# Nanobody substitutions at the FabZ interface

The target was 3-hydroxyacyl-[acyl-carrier-protein] dehydratase FabZ from Sorangium cellulosum.

Target sequence: MPERTQAPVTLDIHQILSILPHRYPLVMVDRVTEITANKCIRGYKCVAYNEPWFQGHFPQRPIMPGVLILESLTQLGGILAYASDPFDATSNLMFFLGIDKAKFRHTVTPGDRLDLYAEVLHHRSNVWKLRGEASVDGTLCAEGEMLASIVDREP

Starting nanobody, numbered sequentially along the chain: EVQLVESGGGLVQPGRSLTLSCAASGFTVNDNPMGWYRQAPGKQRELVAAILGGLKKYADSVKGRFTISRDNAKNSIYLQMNSLRPEDTALYYCAATINHPTPKEYWGQGTQVTVSS

Predicted complex (target, then binder):
Amino acid sequence: MPERTQAPVTLDIHQILSILPHRYPLVMVDRVTEITANKCIRGYKCVAYNEPWFQGHFPQRPIMPGVLILESLTQLGGILAYASDPFDATSNLMFFLGIDKAKFRHTVTPGDRLDLYAEVLHHRSNVWKLRGEASVDGTLCAEGEMLASIVDREP
Amino acid sequence: EVQLVESGGGLVQPGRSLTLSCAASGFTVNDNPMGWYRQAPGKQRELVAAILGGLKKYADSVKGRFTISRDNAKNSIYLQMNSLRPEDTALYYCAATINHPTPKEYWGQGTQVTVSS
């Protein structure tokens, strides 16, 4: 095989599940393709028709709910938080504290690869403020700023 | 049964290098967070380096001198320690977290590294 000169940091679903507490049906990140600790992260979600929300959102017109696009970005941010401070893997519950500047510019439908980008705007203690962008084929579909807290799973 | 077995510790002079090895069994090293920790006499245990997939993280005190790596075929992780200093003297532990369904930590027995002239 030809030598790859520089492969990006990648995480597959097994590794993502080892970091995030989320499980079916609410795991929203399928692959991580790039990580720069304390700065930014890229990944993607493959959007499939068999996901349970398409049963109701909407009959005859499957569209990924915008709030779940933001959830995908927040989960990606949780992986970035782990990558930035991996000392306590048991502190991986994430709670939304707020969402600002959310915009939904284009619909996301089954068959799309939803490309996800998150970057740190501010981080103090266990609280993270992130900017997120979600795109399909280079077209920005959703964006926003998310404020989240990462806390212990508890004993 | 999960087991972690460290090796490669020893006595070395300042400025020299050592490679620590951790052979794992009972789980796949590539799929689970793993790391090297150390505890010097009279101090708390501290993380030295961590690895998961392509992600690596280092304590500030060892950046540029230590390198963590993984060999999936041998189900092992390594710590290359270069430019060793007396303050690197410690008992070094390999550790893994297996997060399914609840997180549980596993630790090796430790391997002693002593940096002295």

All structures and binding outcomes here were predicted computationally, and none was measured experimentally.

## CDR1 and CDR2

The first mutant, with D31Q, L55M and K57M, was predicted to bind worse than the starting design, which remained the reference. In CDR2, Leu55 had rested on target Tyr82 and Ala83, while Lys57 had lain against target Pro86 and hydrogen-bonded to the backbone of Ser84. The mutant could not be placed reliably on FabZ, leaving the cause unclear.

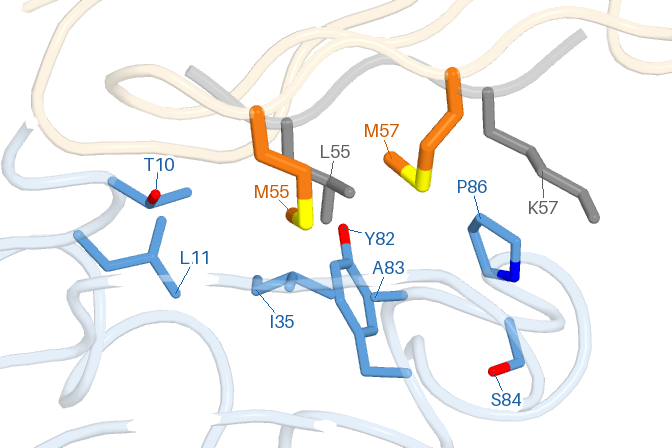
L55M and K57M near target Tyr82, Ala83 and Pro86, with old side chains in gray, new ones in orange and target residues in blue. Only one of the repeated predictions is pictured each time, with dashes for its possible hydrogen bonds; the description keeps to bonds found in a majority of the models.

D31H alone was predicted to strengthen binding greatly, and this mutant became the reference. Both side chains at this CDR1 position lay against target His14, but the aspartate also sat near the negative charge of target Asp12. Histidine probably relieved that repulsion. CDR2 shifted too, bringing Leu52 and Lys57 onto target Phe87 and moving the lysine's hydrogen bond to the backbone of target Pro86.

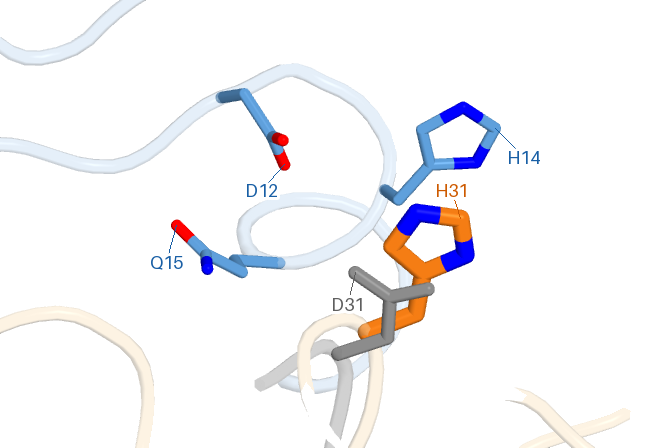
D31H beside target Asp12, His14 and Gln15.

Adding H31Y, N32H and K56I was predicted to improve binding, and all three were carried forward. Nanobody Tyr31 kept an aromatic ring against target His14, while positions 32 and 56 still only grazed target Ser18 and Phe87, respectively. New hydrogen bonds joined the backbones of nanobody Gly54 and target Thr10, and linked nanobody His100 to target Arg23. No single substitution could be credited.

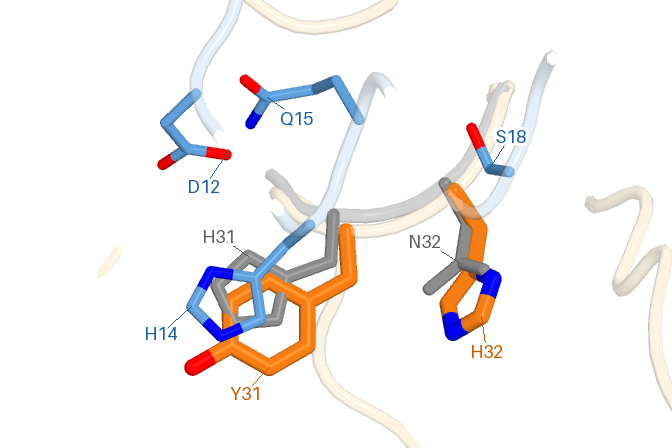
H31Y and N32H with target Asp12, His14, Gln15 and Ser18.

## CDR3 and position 55

N99R, in CDR3, was predicted to be tolerated without benefit, so the reference stood. Arginine preserved the hydrogen bond to the backbone of target Ser18, reached target Ala89 and hydrogen-bonded to target Asn92. Losses in CDR2 may have offset these gains: Leu55 left target Pro86 and Phe87, and Gly54 lost its bond to target Thr10.

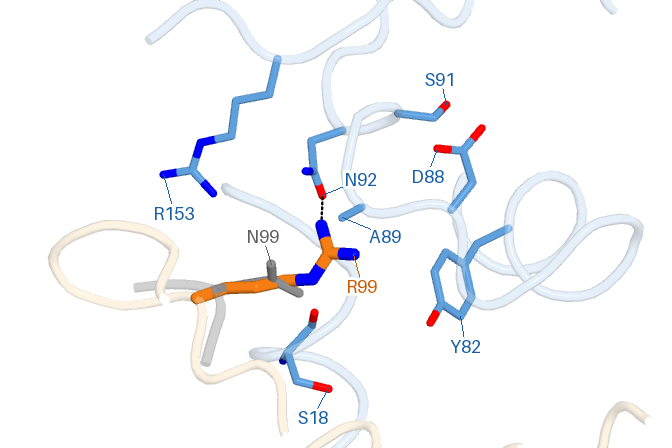
N99R among target Ser18, Ala89 and Asn92.

With L55I, H100D and P103A, predicted binding hardly changed, and the reference was kept. Nanobody Ile55 occupied much the same hydrophobic patch as leucine, exchanging target Val9 for Leu11. In CDR3, Asp100 and Ala103 largely gave up their predecessors' contacts with target Arg23 and Arg153, while Asn99 moved its hydrogen bond from target Ser18 to Arg153. The lost contacts seemed dispensable or replaceable.

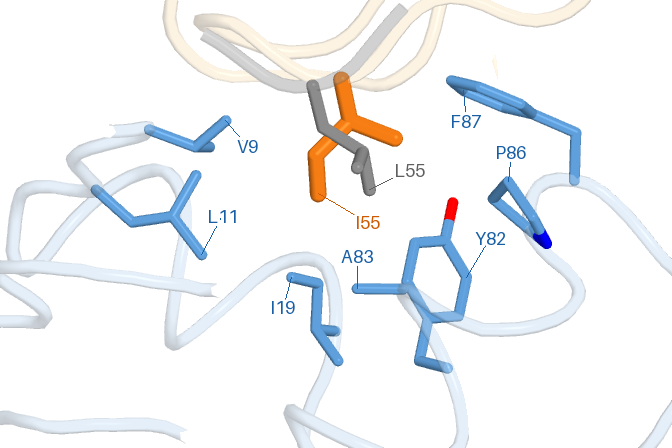
L55I with target Val9, Leu11, Tyr82, Ala83, Pro86 and Phe87.

## Around Gly53 and target Gln15 and Ser18

Together, N30K, A50Y, L52S and G53T were predicted to be severely damaging and were dropped. In the reference, nanobody Asn30 hydrogen-bonded to target Gln15, nanobody Ala50 met target Phe87, and nanobody Leu52 lay across target Gln15, Ile19 and Phe87. The mutant had no dependable binding geometry. Shrinking Leu52 to a polar serine while enlarging its small neighbors may have spoiled the fit.

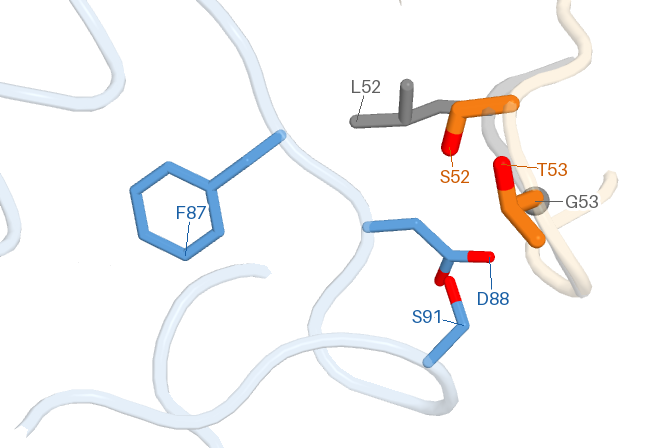
L52S and G53T near target Phe87, Asp88 and Ser91, with the old binder laid onto the new pose.

The mutant carrying G53L, L55H, N99H and E105Y was predicted to bind far worse, leaving the reference in place. Its position on FabZ was uncertain, so only the old contacts offered clues. Leucine may have been too large where nanobody Gly53 skimmed target Thr10, Leu11 and Gln15, and histidine too polar for the patch under nanobody Leu55. In CDR3, Asn99 had bonded to target Ser18, whereas Glu105 had scarcely reached target Ala89.

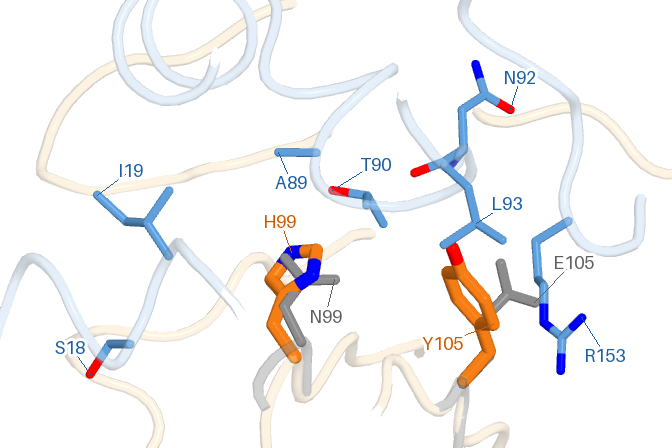
N99H and E105Y near target Ser18, Ala89 and Arg153, with the old binder superimposed on the new pose.

N30D, H32N, L55I and H100T were predicted to weaken binding, though with some doubt, and were not retained. Nanobody Asp30 kept the hydrogen bonds to target Gln15 but brought a possibly unfavorable negative charge near target Asp12. Nanobody Ile55 stayed on its patch, while Asn32 and Thr100 made no lasting contact. Hydrogen bonds to target Thr10, Ser18 and Arg23 disappeared.

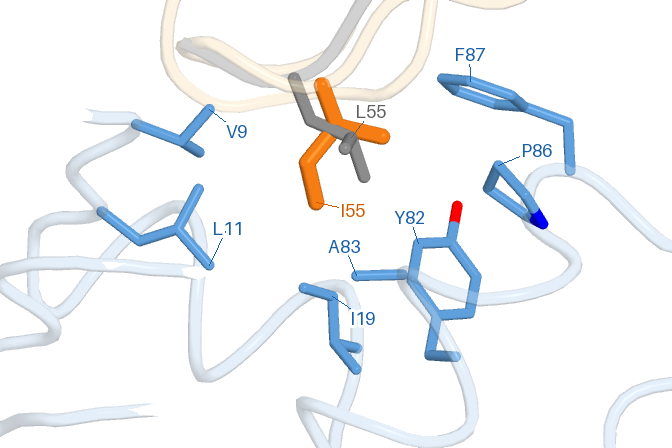
L55I amid target Leu11, Tyr82, Ala83, Pro86 and Phe87.

H32Y was predicted to be neutral, and the reference kept His32. The larger ring settled against target Ser18, and CDR2 picked up contacts with target Arg4. Nanobody His100, however, lost its hold on target Arg23, perhaps cancelling any gain.

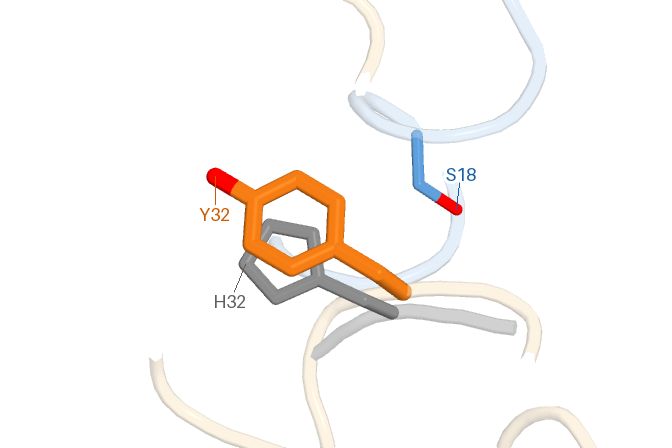
H32Y next to target Ser18.

Combining P33Q, G53F, K57I and H100K was predicted to impair binding greatly, and none was adopted. Nanobody Pro33 and Lys57 had both leaned on target Phe87, and nanobody His100 had bonded to target Arg23. No trustworthy arrangement emerged for the mutant. Crowding at nanobody position 53, poorer cover of target Phe87 and a positive charge near target Arg23 were all plausible causes.

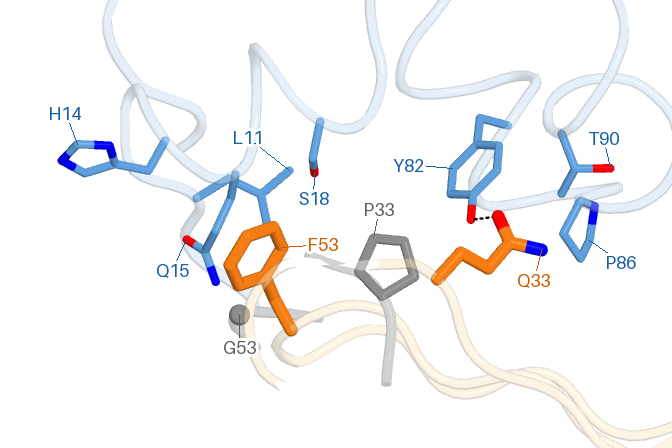
P33Q and G53F with target Leu11, Gln15, Tyr82 and Pro86.

## The loops facing target Asp12 to Arg23

The combination of L55I, N99R, H100D and K104R was predicted to be advantageous and became the reference. Nanobody Arg99 now ran along target Ser18, Ile19, Leu20 and Pro21, keeping the bond to the Ser18 backbone and using its own backbone to bond to target Arg23. Nanobody Pro101 met that arginine as Asp100 drew away. Nanobody Ile55 covered target Leu11, Ala83, Pro86 and Phe87, and nanobody Arg104 had no stable contact.

The new placement of Arg99 may explain the gain. However, N99R alone had been neutral, as had L55I and H100D alongside P103A, so the benefit could be assigned only to the combination.

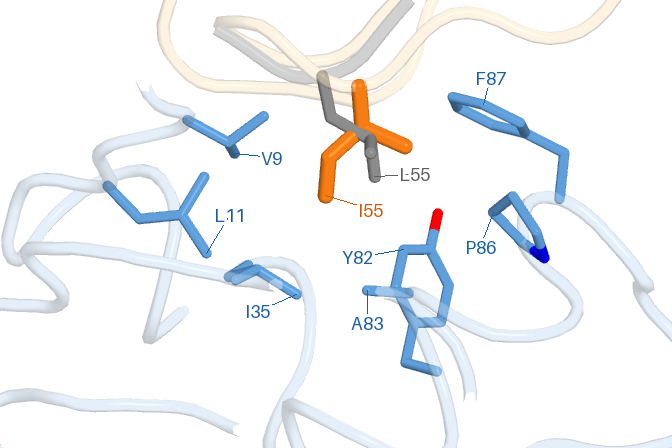
L55I beside target Leu11, Ala83, Pro86 and Phe87.

Y31H was predicted to be tolerated with little change, and the reference retained tyrosine. Either ring lay against target His14, and nanobody Arg99 lost its contact with target Ile19 at no evident cost. The two rings appeared interchangeable in this background.

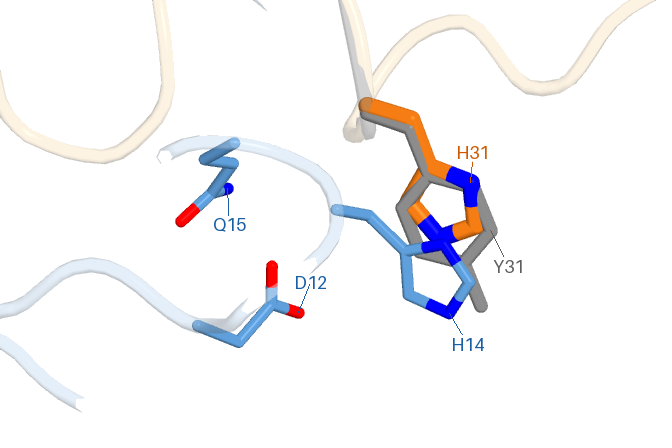
Y31H near target Asp12, His14 and Gln15.

T28I, N30D, P101Y and P103A were together predicted to impair binding and were discarded. In CDR1, position 28 stayed off the target and Asp30 still bonded to target Gln15. In CDR3, Ala103 only brushed target Arg153, and Tyr101 lost the proline's contact with target Arg23. Nanobody Arg99 gave up its bond to target Ser18 and moved from target Ile19 and Leu20 toward the like charge of Arg23, a shift that may account for the loss.

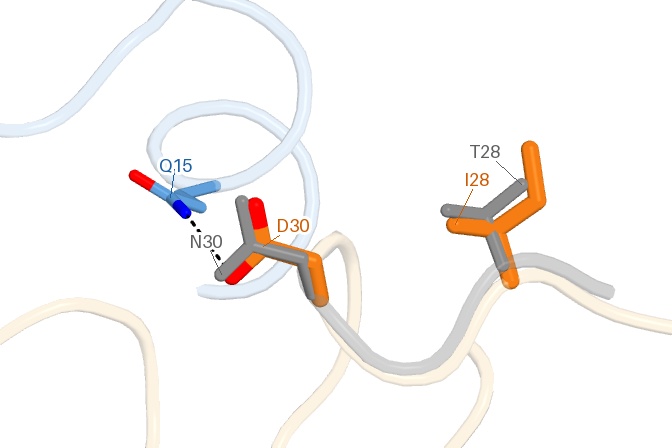
N30D and T28I with target Gln15.

The mutant with Y31D, H32Y and R99N was predicted to bind worse, and the reference held. Nanobody Asp31 again placed a negative charge near target Asp12, and nanobody Tyr32 merely grazed target Ser18. The shorter Asn99 only skimmed the stretch that arginine had covered. Both the repulsion and the reduced CDR3 contact probably contributed.

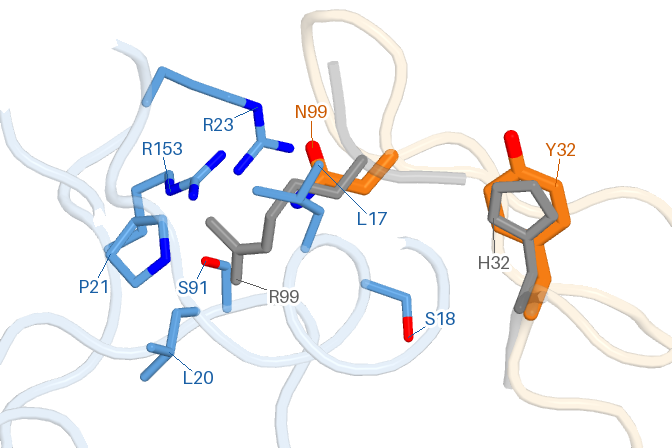
R99N and H32Y near target Ser18, Leu20, Pro21 and Arg23.

## The interface as a whole

The best design carried D31Y, N32H, L55I, K56I, N99R, H100D and K104R. It was predicted to bind far better than the starting nanobody, with a confidently modelled interface.

Final sequence: EVQLVESGGGLVQPGRSLTLSCAASGFTVNYHPMGWYRQAPGKQRELVAAILGGIIKYADSVKGRFTISRDNAKNSIYLQMNSLRPEDTALYYCAATIRDPTPREYWGQGTQVTVSS

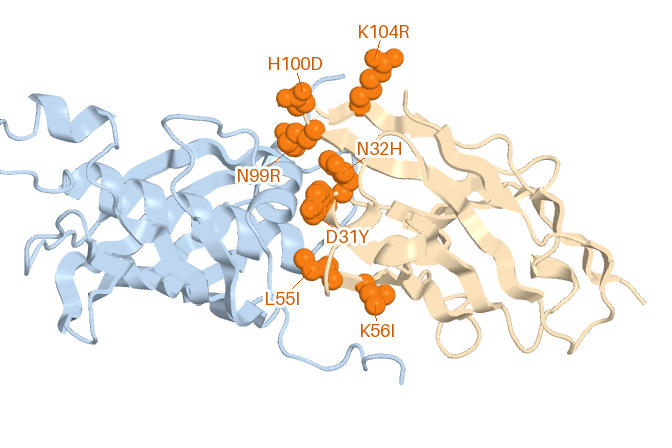
The final complex, with FabZ in pale blue, the nanobody in pale orange and side chains that differ from the start as orange spheres.

The predictions favored nonpolar cover of the target patch formed by Leu11, Ile19, Tyr82, Ala83, Pro86 and Phe87. The nanobody supplied this through Pro33, a small Ala50, Leu52 and an aliphatic residue at 55, while its Lys57 added a salt bridge to target Asp85 and a hydrogen bond to the backbone of target Pro86.

In CDR1, they favored a neutral hydrogen-bonding residue at 30 for target Gln15, and histidine or tyrosine at 31 for target His14. In CDR3, they favored a long arginine at 99 along target Ser18 to Pro21, though only with its companion substitutions, and proline at 101 against target Arg23.

The clearest thing to avoid was a negative charge near target Asp12, especially at nanobody position 31. Every mutant that enlarged Gly53 or replaced Lys57 was also predicted to bind worse or far worse, although neither change was tested alone.